The target was molybdopterin converting factor subunit 1, from Archaea.

Target sequence: MLLKVKYFARFRELAGKGEEDFEVGDGINVLDLKKMILNDHPLLLSYESSMIVARNDNFARDEEYLRAGDEIDFFPPVSGG

Starting nanobody, numbered sequentially along the chain: EVQLQASGGGLVQAGGSLRLSCAASRSVSSDGLDGWYRQAPGKQRELVASIFPSGVTAYPDSVKGRFAISRDNAENTVYLQMNSLKPEDTAVYYCNTWLDVSLRFWGQGTQVTVSS

The predicted pose of the binder on its target:
């Protein structure tokens, strides 16, 4: 299946790109994708527990399974305050 | 402690194939996310293949349909089959395994050179 991954705010700088596409087999969830993204973009590692992940514009839970054509968005934590 | 050893690189003509191997000093791949990465001179390291503990694989568009990752847990070895090689695939290829944010292991790189 094809997935689109997008990085927002300073995550664009830390990942070195604003988006990328992956060909992925069936049967992975949001947590699996987070692990792959953190391994691919190690500057994001310190945000592993605090980053915000959205799947098709809704907050994503780790156990949600991915489907073809999904957009997965990665945001830094809400600051301040 | 885990040591990873990547091998199988070399010089190959464009359109050719190579199979890379990443052998671990002990069994770590059954529970970890294993991956192959490459870095060409003057470029950032990039992911070229991942295999999840479930056996599910993932590839970026740049190698889609040309590269295949596989794992032999009995041999503690992860493979990368590279087909239809292009000069832009020239790079040092690295393997890693990641058990969690604090347990990441990298192997030595193996040079792949694709001539036109």
């Amino acid at each position: 299946m094809l997935l689109k991954v997008k990085y927002f705010a300073r995550f664009r700088e830390l990942a070195g790109k604003g988006e990328e596409d992956f060909e992925v087999g069936d049967g992975i969830n949001v947590l699996d994708l987070k692990k792959m993204i953190l391994n691919d973009h190690p500057l994001l590692l310190s945000y592993e527990s605090s980053m915000i992940v959205a799947r098709n514009d809704n907050f994503a839970r780790d156990e949600e399974y991915l489907r073809a054509g999904d957009e997965i968005d990665f945001f830094p934590p809400v600051s301040g305050g | 402690e885990v040591q990873l050893q990547a091998s199988g690189g070399g010089l190959v003509q464009a359109g050719g194939s190579l199979r890379l191997s990443c052998a671990a000093s002990r069994s770590v791949s059954s529970d970890g996310l294993d991956g192959w990465y490459r870095q060409a001179p003057g470029k950032q390291r990039e992911l070229v293949a991942s295999i999840f503990p479930s056996g599910v694989t993932a590839y970026p568009d740049s190698v889609k349909g040309r590269f295949a990752i596989s794992r032999d847990n009995a041999e503690n070895t992860v493979y990368l089959q590279m087909n239809s090689l292009k000069p832009e695939d020239t790079a040092v290829y690295y393997c890693n395994t990641w058990l969690d944010v604090s347990l990441r292991f990298w192997g030595q790189g193996t040079q792949v050179t694709v001539s036109s």

All structures and effects on binding described here were computed rather than measured, and the predictions may be mistaken.

S54N/R104N, applied to the starting nanobody, yielded a tighter predicted binder. In CDR2, S54 had made no lasting contact, whereas the longer N54 hydrogen-bonded to the target backbone at G27, and the binder's nearby V56 also came to rest against that glycine. In CDR3, R104 had only grazed target residues N39, P42 and L45, while N104 formed a hydrogen bond to N39. The binder's W98 lost touch with target L45. An amide can both donate and accept hydrogen bonds, which plausibly suited both sites, though neither mutation was tested alone. This mutant became the running best.

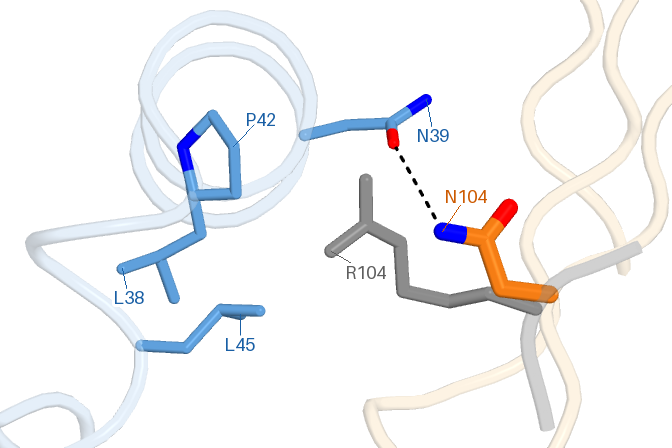
R104N beside target residues L38, N39, P42 and L45, with the old side chain in gray, the new one in orange and the target's residues in blue. Each close-up shows one of several predicted models, with close polar atoms joined by dashes; the text counts only contacts that most of the models share.

What L33V/V56S produced was much weaker predicted binding, with no dependable placement on the target. L33 of CDR1 had lain against the target's helical K35 and M36, and V56 against its loop residues G25, G27 and I28. Valine has less reach than leucine, and serine is small and polar, so both nonpolar contacts may have suffered. The mutations were dropped.

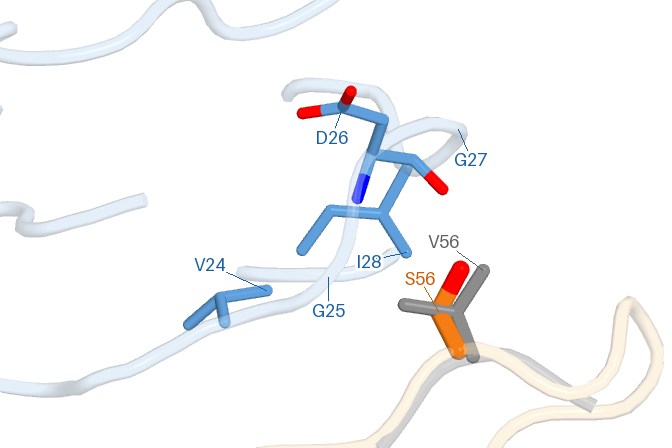
V56S near target residues V24 to I28, with the mutant laid onto the earlier design's pose.

With Y59R/W98L, binding was predicted to improve. Y59 of CDR2 had held the target's strand residue E23 through a backbone-to-backbone hydrogen bond. R59 kept that bond, lay against the glutamate and formed a salt bridge with it, while the binder's framework D61 gained contact with target D21. In CDR3, L98 retained the tryptophan's contact with target N39 but gave up K35. The charge pair could have helped, but so could the smaller side chain at 98. Both mutations were carried forward.

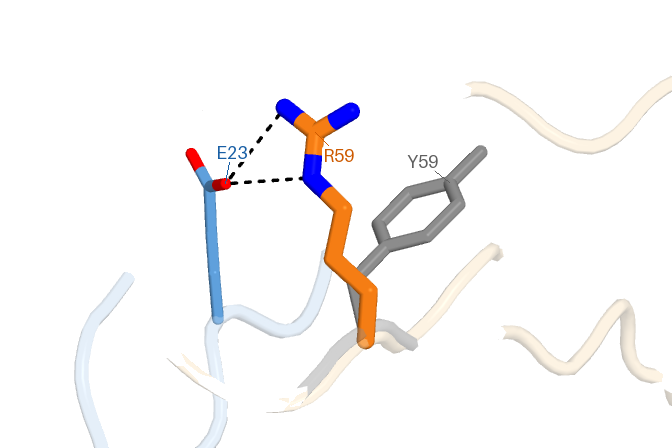
Y59R beside target residue E23.

When R59Y/V101L was assessed, the mutant was predicted to underperform the running best. Restoring tyrosine removed the salt bridge and side-chain packing with target E23, leaving the backbone bond. In CDR3, V101 had only brushed target E48, whereas L101 reached L38, L45 and E48. The added hydrophobic contact apparently did not make up for the loss at E23 in this background, and the pair was not kept.

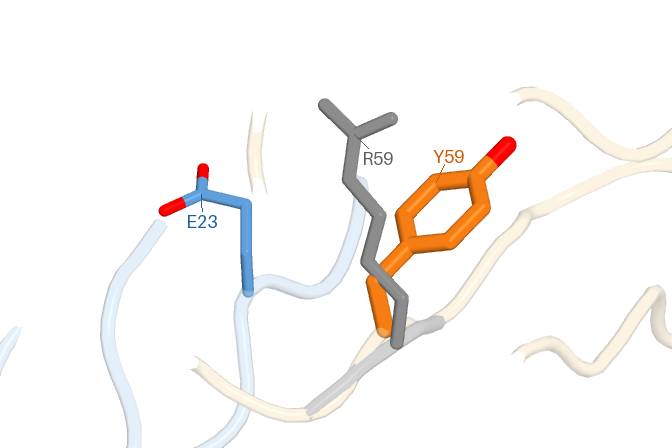
R59Y next to the target's E23.

Set against L33D/R59Y, the running best remained by far the better predicted binder. The mutant could not be positioned reliably. Tyrosine at 59 had just been compatible with a defined complex, so suspicion fell mainly on D33, which put a carboxylate where leucine had covered target M36. Burying a charge against methionine costs hydration and offers little in return.

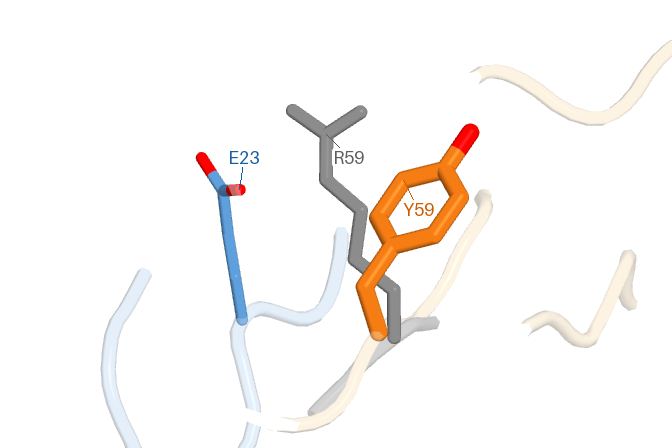
R59Y and target E23, with the mutant superposed on the earlier design's pose.

V56A/R59Y, applied to the running best, yielded a far looser predicted binder whose position on the target was uncertain. V56 had lain along the target loop from G25 to I28, and alanine's single methyl group could cover less of it. The salt bridge from R59 to target E23 was removed at the same time, so the two losses may have compounded each other. Neither mutation was retained.

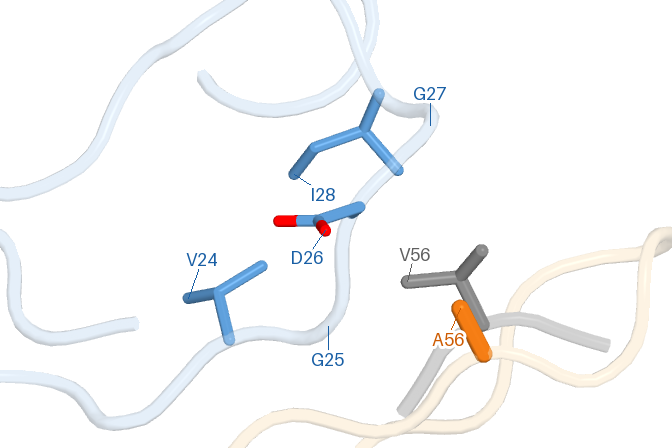
V56A near target residues V24 to I28, shown in the earlier design's pose.

What S50N/T57I/N96D produced was a steep fall in predicted binding, and no credible complex. In CDR2, S50 had sat against target M36, and T57 had paired its backbone with target G25. In CDR3, N96 had hydrogen-bonded to target N39. Asparagine may have crowded the methionine, and aspartate cannot donate a hydrogen bond as an amide does. Isoleucine could in principle have kept the backbone pairing, but the individual effects could not be separated.

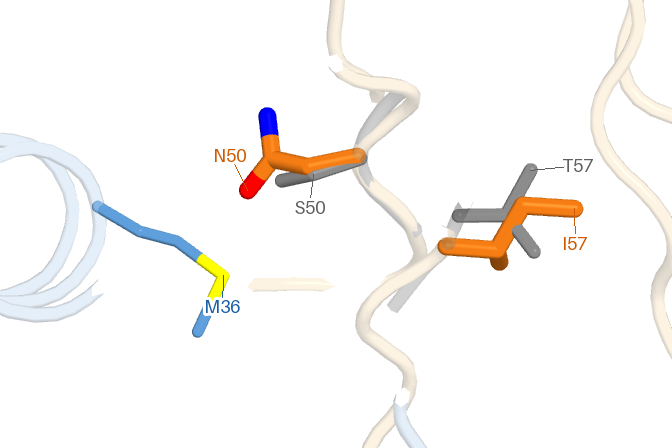
S50N/T57I with target M36, overlaid on the earlier design's pose.

With L33D/A58F, binding was predicted to be severely compromised, and no clear binding arrangement emerged. Aspartate again replaced the leucine that covered target M36. In CDR2, A58 had nestled against target V24 and M36, where a phenyl ring probably needed more room than was available. Both mutations thus disturbed the surroundings of the same methionine, and both were discarded.

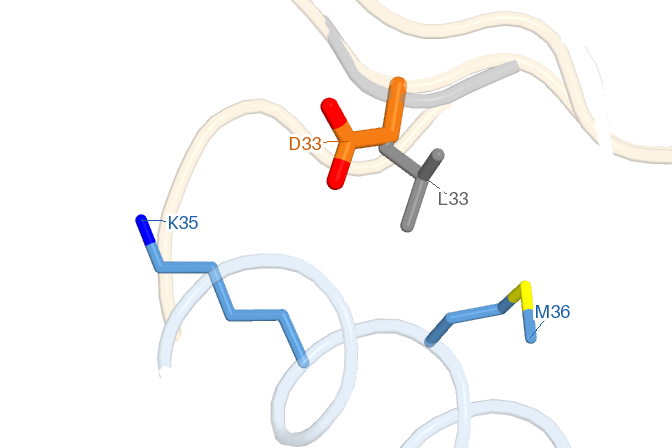
L33D near target K35 and M36, with the mutant placed in the earlier design's pose.

Assessment of F52I/V56P/V101A put the mutant far below the running best in predicted binding, without a trustworthy placement. F52 of CDR2 had spanned target I28, D32 and M36, a surface that isoleucine might not cover as a flat ring does. Proline at 56 could have distorted the CDR2 backbone where it met the target's G25 to I28 loop. V101 had made only slight contact with target E48, so its shortening seemed the least likely cause.

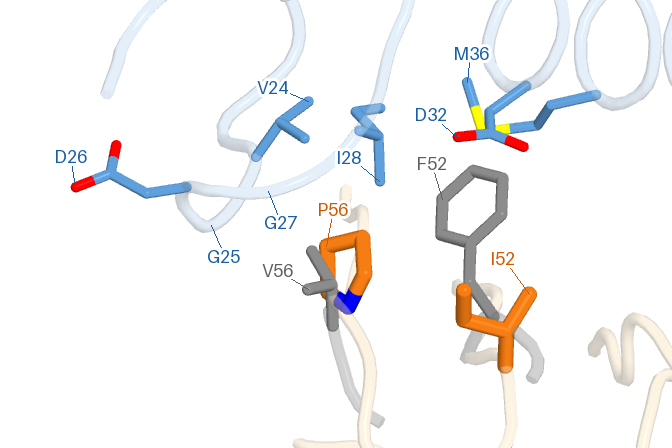
V56P/F52I among target residues V24 to I28, D32 and M36, laid onto the earlier design's pose.

Compared with F52N/N104Y, the running best was expected to bind much more strongly. The mutant found no well-defined position. N52 put a small polar amide where the ring had shielded target I28 and M36, and Y104 replaced the amide that hydrogen-bonded to target N39 with a bulky ring. Either change could have been costly, and neither was kept.

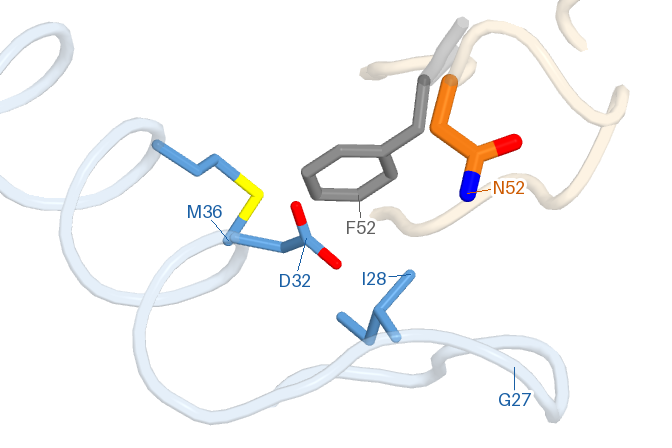
F52N near target G27, I28, D32 and M36, shown in the earlier design's pose.

F52E/T57K/A58I yielded a far looser binder in the prediction, with its docking unresolved. Glutamate at 52 would have brought a negative charge to a largely nonpolar patch, close to the target's own acidic D32. Isoleucine at 58 added branched bulk against target V24 and M36. T57 had bound target G25 through its backbone, so the old contacts said little about lysine there. The running best stood.

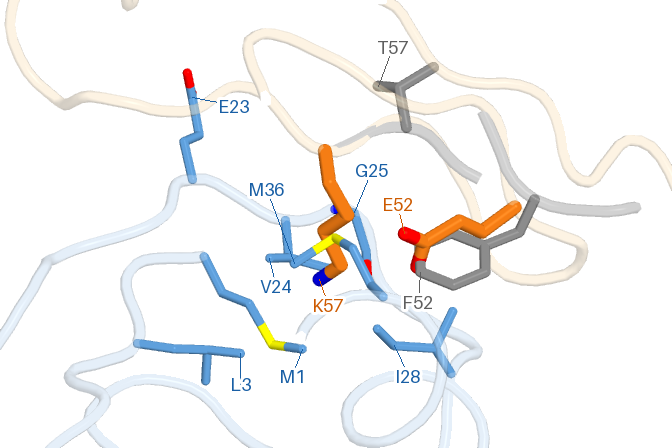
F52E/T57K with target residues including E23, V24, G25, I28 and M36, superposed on the earlier design's pose.

What S29F/R59Y/V101L produced was tighter predicted binding. Y59 kept only the backbone bond to target E23, and L101 extended to target L38, L45 and E48, just as in the earlier R59Y/V101L mutant. That pair had fared worse on the same background, so the difference lay with S29F in CDR1. Yet neither serine nor phenylalanine at 29 made steady contact with the target, and the contacts did not explain the gain. An indirect effect on the shape of CDR1 was one possibility. All three mutations entered the running best.

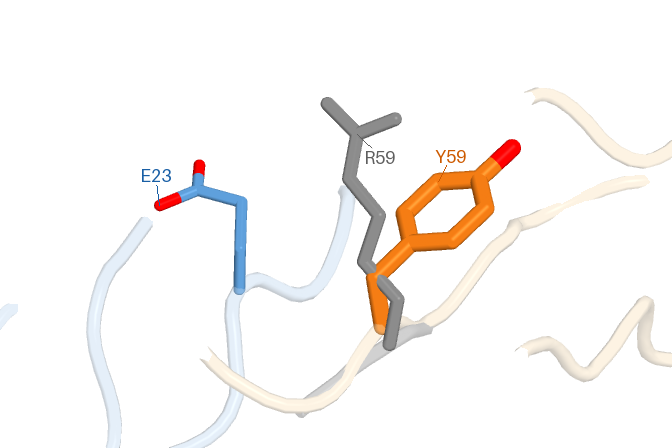
R59Y alongside target residue E23.

With S50F/N54H/V56K, predicted binding deteriorated sharply, and the complex became ill defined. S50 had only skimmed target M36, but that did not guarantee room for a phenyl ring. Histidine at 54 may have lost the geometry of the hydrogen bond to the target's G27 backbone. Lysine at 56 set a long, charged chain where compact valine had fitted the target loop. None of these CDR2 mutations was carried forward.

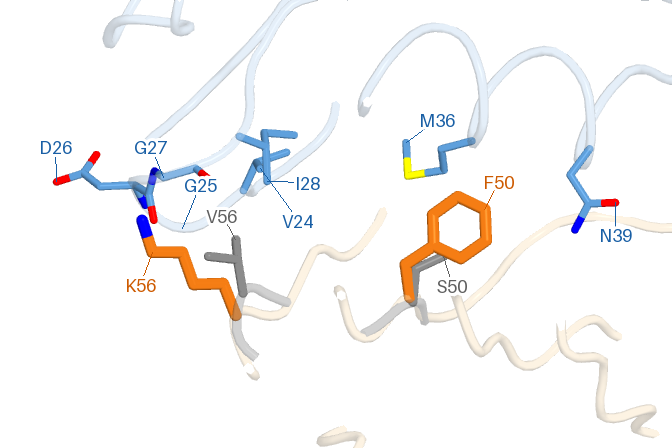
V56K/S50F near target V24 to I28, M36 and N39, overlaid on the earlier design's pose.

When A58M/Y59I/N104H was assessed, the mutant was predicted to underperform the running best by a wide margin and could not be placed with any certainty. Methionine again enlarged the small residue facing target V24 and M36. Isoleucine at 59 need not have broken the backbone bond to target E23, but histidine at 104 might have failed to reproduce the bond to target N39. Crowding at 58 was a plausible, unproven cause.

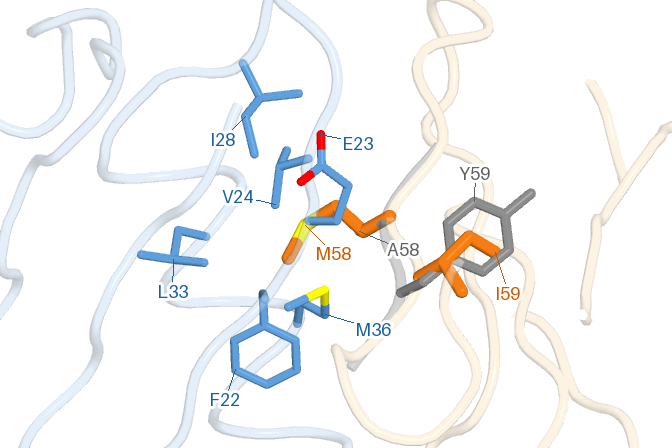
A58M/Y59I with target residues F22, E23, V24, I28, L33 and M36, shown in the earlier design's pose.

Against G55D/V56A/L98F, the running best was still the better predicted binder. Position 55 in CDR2 made no steady contact as either glycine or aspartate. A56 still touched target G25 and I28 but lost D26 and G27. F98 kept target N39 and added K35, while the binder's L101 lost target L38. Alanine at 56 therefore did not always abolish a defined complex, though its thinner coverage of the loop may have contributed to the decline. The mutations were set aside.

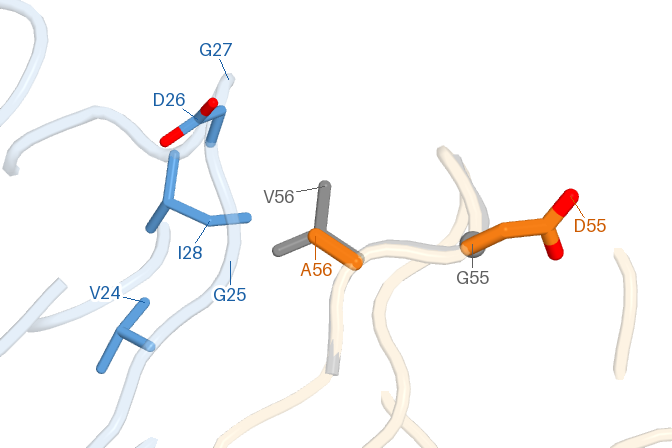
V56A/G55D beside target residues V24 to I28.

F52L/L101E, applied to the running best, yielded a much looser predicted binder with no settled position. Leucine kept position 52 hydrophobic but lacked the ring that had spanned target I28, D32 and M36. Glutamate at 101 would have faced the target's nonpolar L38 and L45 and its like-charged E48, a poor setting for a carboxylate on both counts. Neither mutation was adopted.

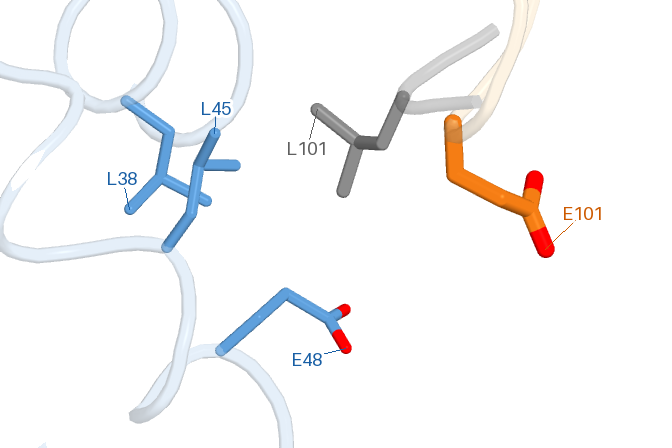
L101E near target L38, L45 and E48, with the mutant laid onto the earlier design's pose.

What F52L/L98I produced was also far weaker predicted binding, again without a reliable complex. Both mutations were chemically mild. Isoleucine merely shifted the branch point of the leucine that touched target N39, although that could have mattered. Since every mutant lacking F52 had fared badly, the likelier reading was that hydrophobicity alone could not replace its ring against target I28 and M36.

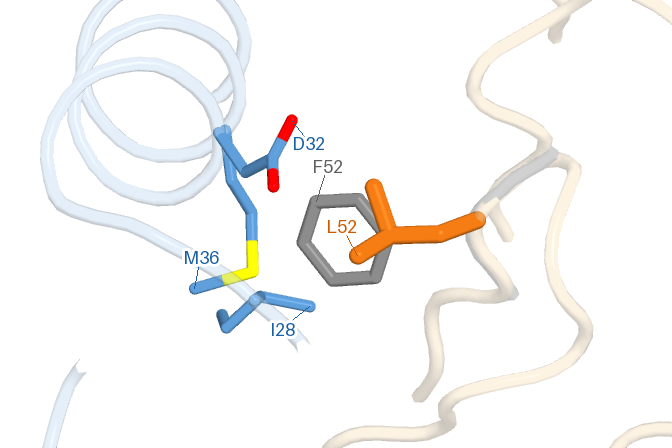
F52L near target I28, D32 and M36, superposed on the earlier design's pose.

With N96A/L101Q, binding was predicted to be greatly weakened, and the mutant's location on the target was unclear. Alanine removed the side chain that hydrogen-bonded to target N39. Glutamine at 101 avoided a charge clash with target E48 but still presented a polar group to target L38 and L45. Two CDR3 contacts were altered together, so the cost could not be assigned to either.

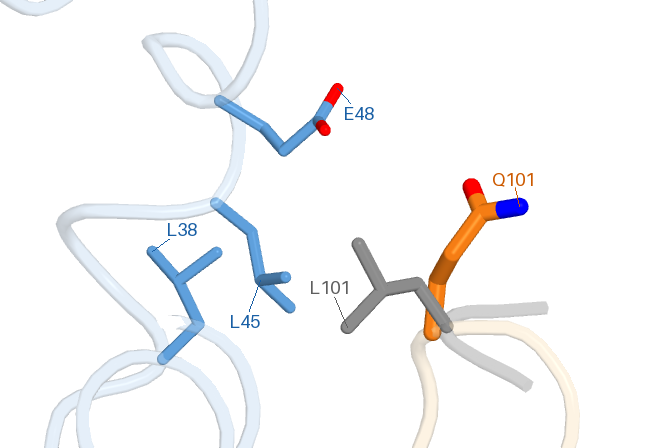
L101Q with target L38, L45 and E48, shown in the earlier design's pose.

Assessment of S50P/F52V/A58P left the mutant far behind the running best in predicted binding, with no convincing fit. Valine at 52 was probably too short to span target I28, D32 and M36. Proline lacks a backbone NH and restricts the chain, so at 50 and 58 it could have deformed CDR2, including the stretch that paired with target E23 and G25. These mutations were not kept.

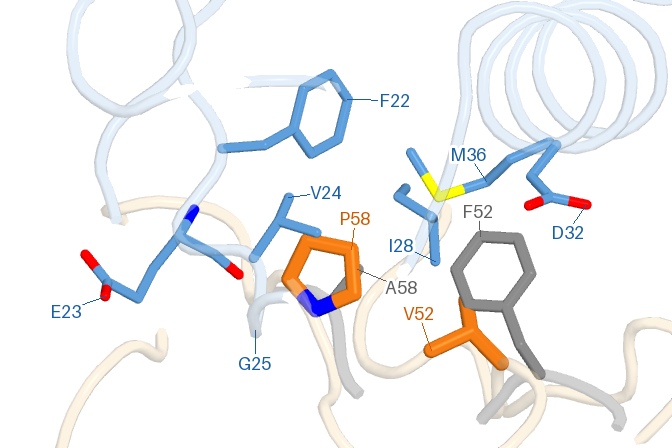
F52V/A58P among target residues F22 to G25, I28, D32 and M36, overlaid on the earlier design's pose.

The best design overall was the one reached with S29F/R59Y/V101L. It differed from the starting nanobody by S29F/S54N/W98L/V101L/R104N, position 59 having returned to tyrosine. It was predicted to bind far better than the start, and its interface was modelled with confidence.

Final sequence: EVQLQASGGGLVQAGGSLRLSCAASRSVFSDGLDGWYRQAPGKQRELVASIFPNGVTAYPDSVKGRFAISRDNAENTVYLQMNSLKPEDTAVYYCNTLLDLSLNFWGQGTQVTVSS

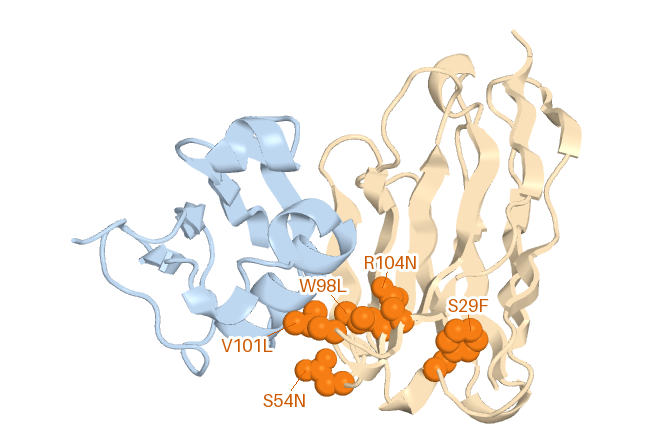
The whole final complex, with the target in pale blue, the binder in pale orange and the side chains that differ from the start as orange spheres.

Taken together, the predictions favored a closely fitted nonpolar surface around target M36 and I28. On the binder this meant leucine at 33, an aromatic ring at 52, valine at 56 and small residues at 50 and 58, supported by framework L47. Beside that surface, binder positions 57, 59 and 61 paired their backbones with target G25, E23 and D21. Either tyrosine or arginine could serve at 59, and the salt bridge was not essential.

The predictions also favored neutral hydrogen-bonding side chains, with Y37, N96 and N104 meeting target N39, and N54 meeting the target backbone at G27. The best design had leucine at 98 against target N39, leucine at 101 against target L38, L45 and E48, and phenylalanine at 29, whose benefit remained unexplained.

The changes they disfavored were losing the ring at 52, shrinking 33 or 56, adding bulk at 50 or 58, placing charged or polar groups at 33, 52, 56 or 101, replacing the amides at 96 and 104, and introducing proline into CDR2. Because mutations were always made in combination, these preferences were inferred from patterns across mutants, with the most repeated support for keeping F52 and V56.